User: A target lysine, flanked by antibody tyrosines and aspartates, marks the site I want to understand. The target is an (S)-ureidoglycine aminohydrolase cupin domain-containing protein from Mesangiospermae, and the binder is an antibody Fv.

Target sequence: MFVWGCSPGKYQLKFDAQETCYLLRGKVKVYRKNSSEMISEFGAGDLVILPEGLSCTWDVSVAVDKHYKFESSSSS

Starting design: VH: QVQLQESGPGLVKPSQTLSLTCSFSGFSLSTSDMIFGWIRQPSGKGLEWLAHIYSDDDKYYNPSLKSRLTISKDTSKNQVSLKITSVTAADTAVYFCAHLRQLYAEFDYWGQGTLVTVSS VL: DIQMTQSTSSLSASVGDRVTITCRASQSIHKSLNWYQQKPGKAVKLLIYYADKLESGVPSRFSGSGSGTDYTLTISSLQQEDFATYFCQQSYQDPYTFGQGTKLEIK

In silico complex, binder last:
Amino acid sequence: MFVWGCSPGKYQLKFDAQETCYLLRGKVKVYRKNSSEMISEFGAGDLVILPEGLSCTWDVSVAVDKHYKFESSSSS
Amino acid sequence: QVQLQESGPGLVKPSQTLSLTCSFSGFSLSTSDMIFGWIRQPSGKGLEWLAHIYSDDDKYYNPSLKSRLTISKDTSKNQVSLKITSVTAADTAVYFCAHLRQLYAEFDYWGQGTLVTVSS
Amino acid sequence: DIQMTQSTSSLSASVGDRVTITCRASQSIHKSLNWYQQKPGKAVKLLIYYADKLESGVPSRFSGSGSGTDYTLTISSLQQEDFATYFCQQSYQDPYTFGQGTKLEIK
């Protein structure tokens, strides 16, 4: 289990493995790469699954504090 | 050596458009890390964030001023510019350009500032 | 918008003193706070980011602390070159906002 945080701003993100994350704090709008259409929105208390291969933009309006893990690990 | 330098008109009359340019150099970051913005300081007062622009041309503005602000960049000249329309005496300030660093939204490099006075 | 308050606008101290400058946010900002030093006619300098992280090249006599709404900048042994105005800035919620500044004067 990992922790990560960022302040408001725009972040280009690529998920090379499926990620499950829980937002302790934050407010995020998610756009698919090269698109102005919002595909998701989430915030504090949300459990979010980010698929392997997703390339997206996070538009953060409240600072993010998240706990996350990778779901494609070889744990059986 | 990182440098930012503001250039502005010095004096602007009320109702006119204020135009500012920032020239930057010495950054060793990739173009995707080139986020620049403008911050102003009225005499004897605090700092106010105005706008910033990402390398892919996305622009963010202070909502209280958004209708009067335009930020732009010219990557080939290493310049970022700001326009403020319909200026009044309240726009008299020292204007700074600065580099915005992620992930904590810190302004890690600033220019020396340029004074703009709005006076008839 | 989150208001940042520096309750002391001016502070006098002598070289060698320990100096503490405070900053209060109108709501919890969870350490999303940066500190800056400003001298007249000079570029503003980042000192501390994320409440307590020292910027590269900044002397170790500078430190930051705090949580929730209350944050401090400390200069452990004041030097002649530290005569300046100090600002805090929150980065928890857009728009970014700054305190009004604390001017540090050397007696």

How do they meet?

Expert: That lysine is Lys10. Target residues carry no prefix, H: and L: mark the binder's heavy and light chains, and numbering is sequential along each chain. The heavy chain mainly covers Trp4 to Tyr11, while the light chain reaches Ser7, Pro8, Arg25 and Ser61 to Ala63. Every structure and outcome here is a prediction, unsupported by experiment. Each variant is compared with the parent, the best design so far.

User: What does H:Tyr104→His/L:Tyr92→Ser do?

Expert: It gives a predicted loss. In the parent, L:Tyr92 of CDR-L3 lies against Arg25, Val62 and Ala63, while H:Tyr104 of CDR-H3 only grazes Ser7. The variant has no reliable placement. Removing the light-chain ring may cost packing, but the two replacements cannot be judged separately.

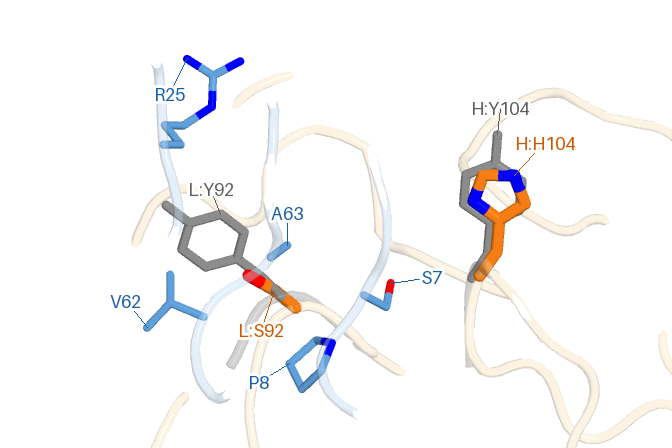
H:Tyr104→His/L:Tyr92→Ser is laid onto the parent's pose, with old side chains gray, new ones orange, and target Ser7, Pro8, Arg25, Val62 and Ala63 blue. Dashes in these pictures mark polar contacts in a single prediction; only those that persist from model to model count as bonds in the text.

User: And H:Gln102→Met/H:Ala105→Ile?

Expert: Predicted affinity falls. In CDR-H3, H:Gln102 hydrogen-bonds to the Lys10 backbone and rests on Tyr11, while H:Ala105 skims Ser7 and Pro8. The variant docks differently, with methionine on Thr57 and isoleucine on Asn34 and Ser35. Either the missing amide or the added bulk could unsettle the original arrangement.

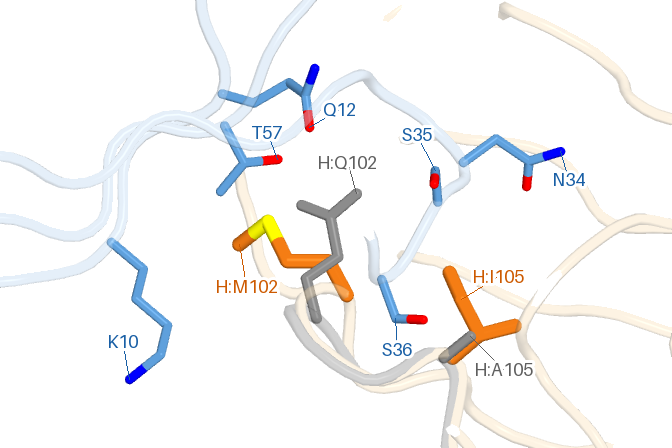
H:Gln102→Met/H:Ala105→Ile appears near Lys10, Asn34, Ser35 and Thr57, with the parent laid onto the new pose.

User: How does L:Gln93→Leu/L:Tyr96→Asp fare?

Expert: The calculation strongly disfavors it. In the parent's CDR-L3, L:Gln93 sits against Val62 and L:Tyr96 hydrogen-bonds to the Pro8 backbone. No dependable pose emerges afterward. Aspartate is short and normally cannot donate that bond, a plausible cause, though leucine may contribute.

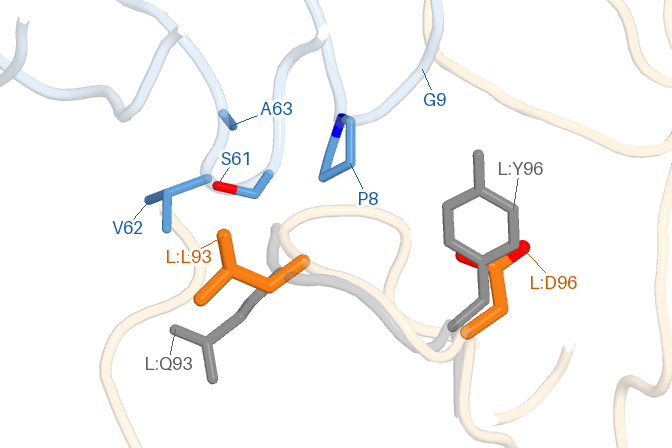
L:Gln93→Leu/L:Tyr96→Asp is overlaid on the parent's pose near Pro8 and Val62.

User: What about L:Ser91→Ile?

Expert: This is a predicted gain, and the variant becomes the parent. The CDR-L3 serine hydrogen-bonds to Ser7, whereas isoleucine presses against it. Elsewhere, H:Tyr60 gains contact with Gly9, and the H:Leu103 backbone adds a hydrogen bond to Ser7. Filling the space beside this target loop seems more useful than offering it a hydroxyl.

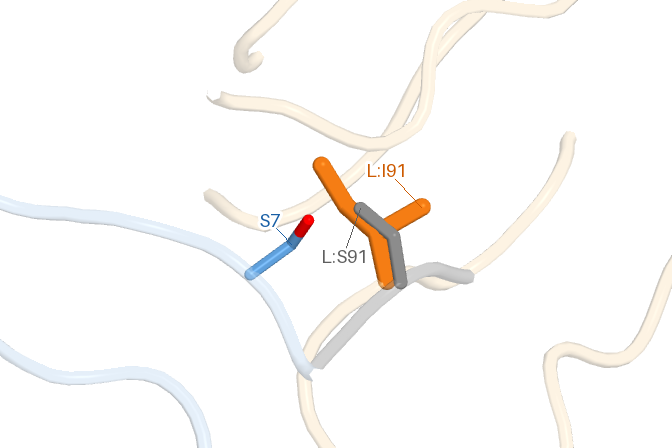
L:Ser91→Ile is shown beside Ser7.

User: What happens with H:Tyr60→Arg/L:His30→Tyr?

Expert: Predicted affinity rises, and both replacements are carried forward. In CDR-H2, H:Tyr60 touches Gly9 and Lys10 and hydrogen-bonds to Asp59 and the Gly9 backbone. Arginine stays against Gly9, forms a salt bridge with Asp59 and bonds to the Val60 backbone. In CDR-L1, either ring at L:30 leans on Arg25. The charge pair is an appealing explanation, but this variant does not isolate it.

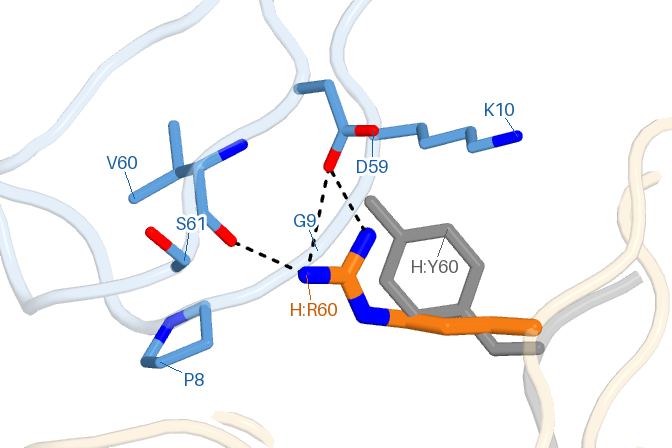
H:Tyr60→Arg is shown with Gly9, Lys10, Asp59 and Val60.

User: And H:Tyr104→Val?

Expert: A large predicted loss follows. The tyrosine only brushes Ser7, yet with valine the binder finds no convincing pose. Direct contacts do not explain this; the ring may support the shape of CDR-H3.

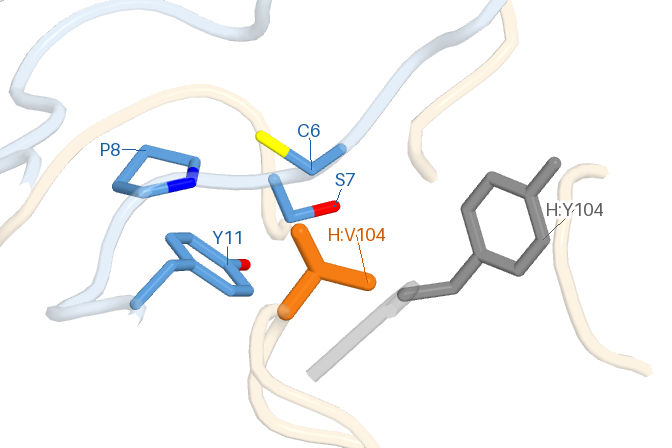
H:Tyr104→Val is overlaid on the parent's pose near Cys6, Ser7, Pro8 and Tyr11.

User: How does L:Tyr92→Trp compare?

Expert: It is disfavored by the calculation. Tryptophan keeps tyrosine's contacts with Arg25, Val62 and Ala63, including the hydrogen bond between its backbone and that of Ala63. The contacts therefore offer no explanation, although the larger ring may fit less comfortably.

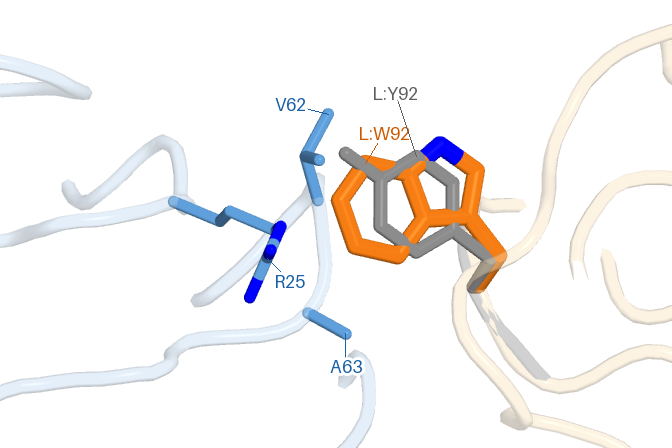
L:Tyr92→Trp is shown with Arg25, Val62 and Ala63.

User: And L:Tyr92→His?

Expert: Predicted affinity is essentially unchanged, so the parent keeps tyrosine. Histidine gives up packing against Val62 and Ala63 but retains the backbone bond and the Arg25 contact. Both it and L:Ser32 now hydrogen-bond to Arg25, which may offset the lost packing.

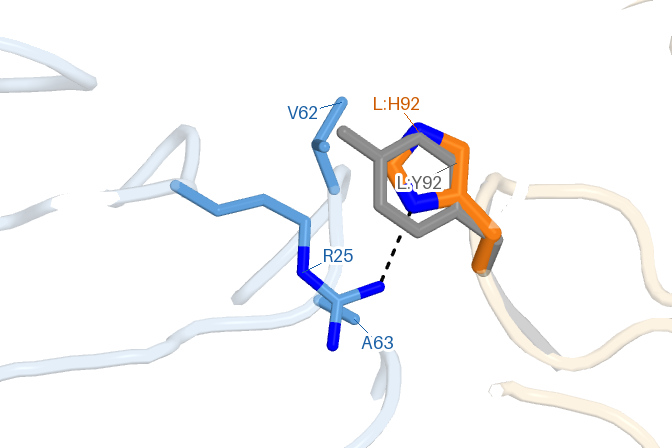
L:Tyr92→His appears beside Arg25, Val62 and Ala63.

User: What does H:Gln102→Leu do?

Expert: It lowers predicted affinity. Leucine still rests on Tyr11, but its hydrocarbon side chain cannot reproduce glutamine's hydrogen bond to the Lys10 backbone. This stretch of target strand apparently needs a polar partner as well as cover.

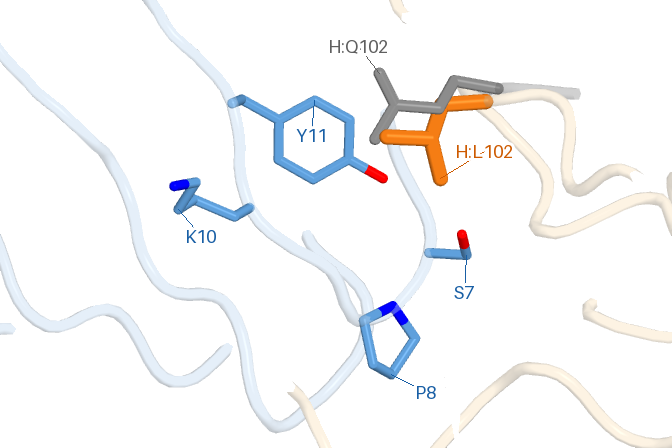
H:Gln102→Leu is shown with Ser7, Pro8, Lys10 and Tyr11.

User: What about H:Arg60→Val?

Expert: The result is a predicted loss. The Asp59 salt bridge, the Val60 backbone bond and the Gly9 contact disappear, leaving only a glancing touch on Lys10. This suggests that arginine's reach and polar tip matter, though it does not rank arginine against the original tyrosine.

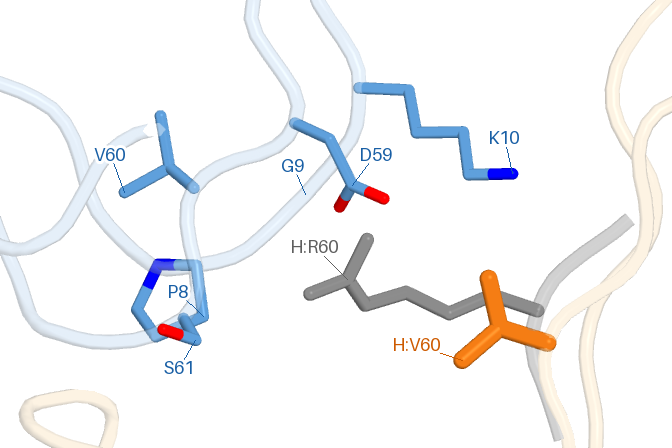
H:Arg60→Val appears with Gly9, Lys10, Asp59 and Val60.

User: And L:Asp94→Leu?

Expert: Predicted affinity falls sharply. This CDR-L3 aspartate lies against Ser61, their backbones hydrogen-bonded, whereas leucine scarcely reaches Ser61 or Pro8. H:Arg60 also loses Gly9 and Val60, and H:Asp56 trades a Gln12 hydrogen bond for a Lys10 salt bridge. Since even a backbone bond disappears, the replacement probably shifts how the loop sits.

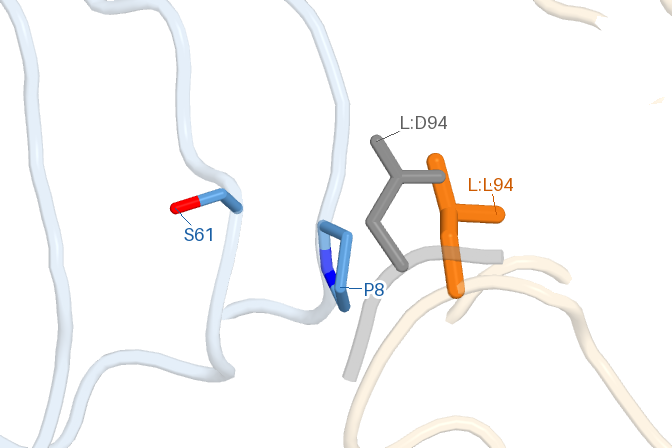
L:Asp94→Leu is shown with Pro8 and Ser61.

User: How does L:Tyr92→Ile fare?

Expert: It is heavily disfavored by the calculation. Isoleucine keeps the packing and backbone bond at Ala63 but loses Arg25 and Val62. L:Asp94 stops packing against Ser61, and H:Asp56 again swaps Gln12 for Lys10. Alongside tryptophan and histidine, this suggests that a moderately sized flat ring best suits the surface at Arg25.

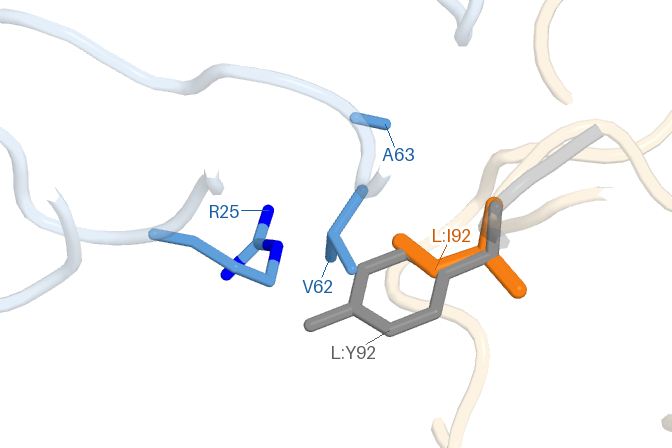
L:Tyr92→Ile is drawn with Arg25, Val62 and Ala63.

User: What happens with H:Gln102→Ile?

Expert: The predicted loss is large. Like leucine, isoleucine touches Tyr11 without bonding to the Lys10 backbone. In addition, neighboring H:Leu103 loses contact with Cys6 and Tyr11. Branching close to the backbone may distort the loop, compounding the missing bond.

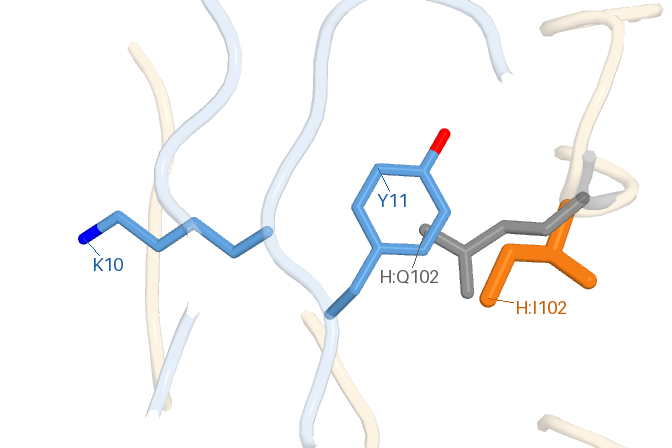
H:Gln102→Ile appears beside Lys10 and Tyr11.

User: And H:Leu103→Trp/L:Tyr30→Ile?

Expert: Predicted affinity drops steeply. Tryptophan preserves leucine's contacts with Trp4, Cys6 and Tyr11 and its backbone bonds to Ser7, and also reaches Leu13. Isoleucine still meets Arg25, while H:Asp56 loses its Gln12 bond. These changes hardly account for the drop. Crowding at H:103 or removal of the L:30 ring could each be responsible.

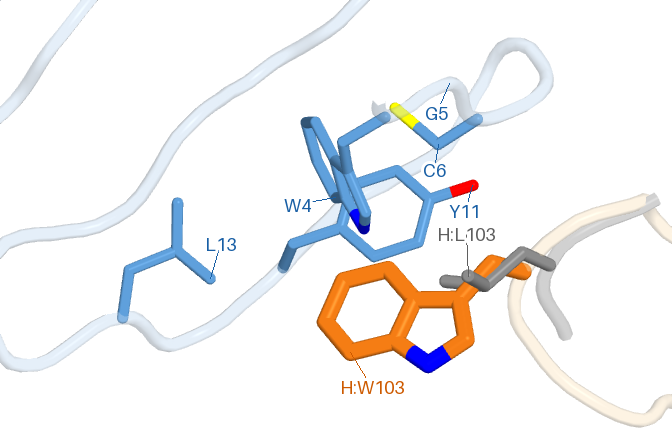
H:Leu103→Trp is shown with Trp4, Cys6, Tyr11 and Leu13.

User: What does H:Tyr54→His do?

Expert: It brings a large predicted loss. The CDR-H2 tyrosine lies along Lys10 and hydrogen-bonds to its backbone. Histidine holds no consistent target contact, and the bond from H:Asp56 to Gln12 goes too. The shorter side chain probably cannot span the gap.

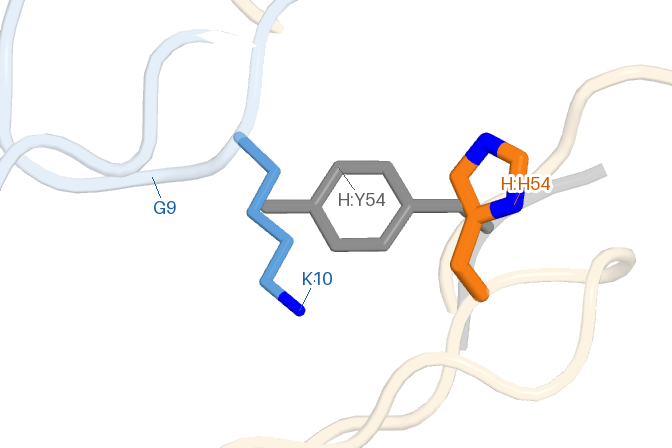
H:Tyr54→His is drawn with Gly9 and Lys10.

User: How about H:Leu103→Gly?

Expert: The calculation disfavors it by a wide margin. The backbone bonds to Ser7 survive, but the packing against Trp4, Cys6 and Tyr11 vanishes. H:Arg60 also loses Gly9 and Val60, and H:Asp56 loses Gln12. Leucine likely anchors the heavy chain on this hydrophobic patch, and glycine may also loosen the loop.

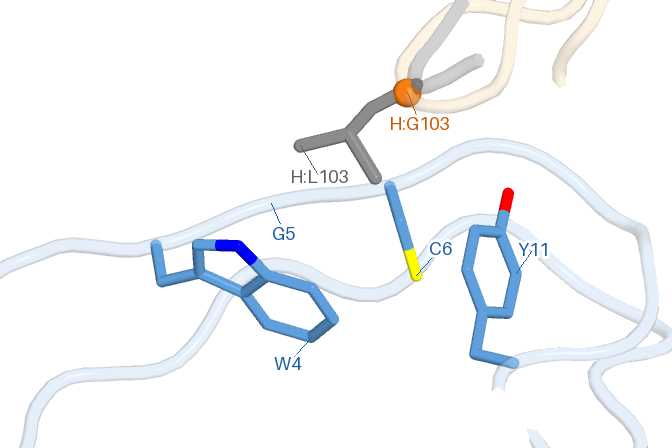
H:Leu103→Gly appears with Trp4, Gly5, Cys6 and Tyr11.

User: And L:Ser32→Tyr?

Expert: It is favored by the calculation and becomes the parent. The CDR-L1 serine hardly reaches Ala63. Tyrosine lies against Cys6, Ser7, Ala63 and Asp65, and hydrogen-bonds to Asp65 and the Val64 backbone. Its ring appears to fill unused space across two target segments, while its hydroxyl finds polar partners.

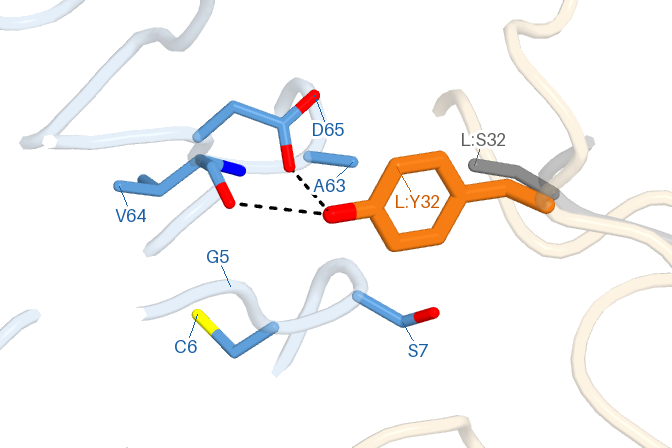
L:Ser32→Tyr is shown with Cys6, Ser7, Ala63, Val64 and Asp65.

User: Which design is best overall?

Expert: The one carrying H:Tyr60→Arg/L:His30→Tyr/L:Ser32→Tyr/L:Ser91→Ile. It shows a large predicted gain over the start, with a confidently modelled interface.

Final design: VH: QVQLQESGPGLVKPSQTLSLTCSFSGFSLSTSDMIFGWIRQPSGKGLEWLAHIYSDDDKRYNPSLKSRLTISKDTSKNQVSLKITSVTAADTAVYFCAHLRQLYAEFDYWGQGTLVTVSS VL: DIQMTQSTSSLSASVGDRVTITCRASQSIYKYLNWYQQKPGKAVKLLIYYADKLESGVPSRFSGSGSGTDYTLTISSLQQEDFATYFCQQIYQDPYTFGQGTKLEIK

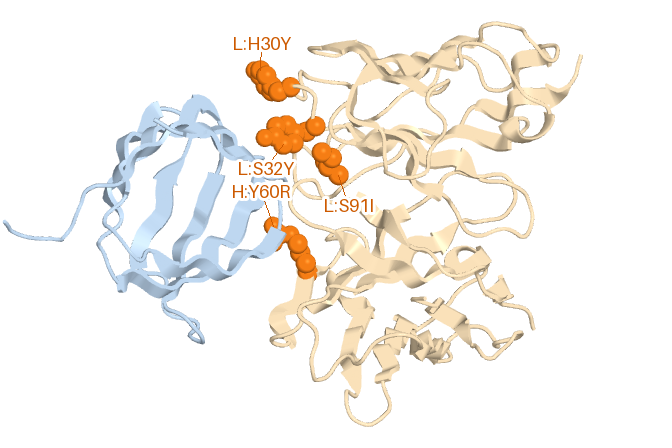
The whole final complex shows the target in pale blue, the binder in pale orange, and side chains that differ from the start as orange spheres.

User: What does this target want from a binder?

Expert: The predictions favor hydrogen bonds to the target's backbone, supported by close packing. On the heavy chain, H:Tyr54 and H:Gln102 supply polar groups that reach the Lys10 backbone, H:Leu103 covers Trp4, Cys6 and Tyr11 with a hydrophobic side chain, and the long, positive H:Arg60 pairs with Asp59.

On the light chain, they favor nonpolar bulk at L:Ile91 against Ser7, and a hydroxyl-bearing ring at L:Tyr32 reaching Val64 and Asp65. Tyrosine or histidine suits L:92 beside Arg25, and L:Asp94 maintains the backbone pairing with Ser61. L:Tyr30 and L:Tyr96 also contact the target, though their evidence comes only from paired replacements.

The predictions argue against hydrophobic replacements at H:102 or L:94, shorter side chains at H:54, H:60 or H:103, and tryptophan or isoleucine at L:92. They also favor keeping H:Tyr104, even though it scarcely meets the target.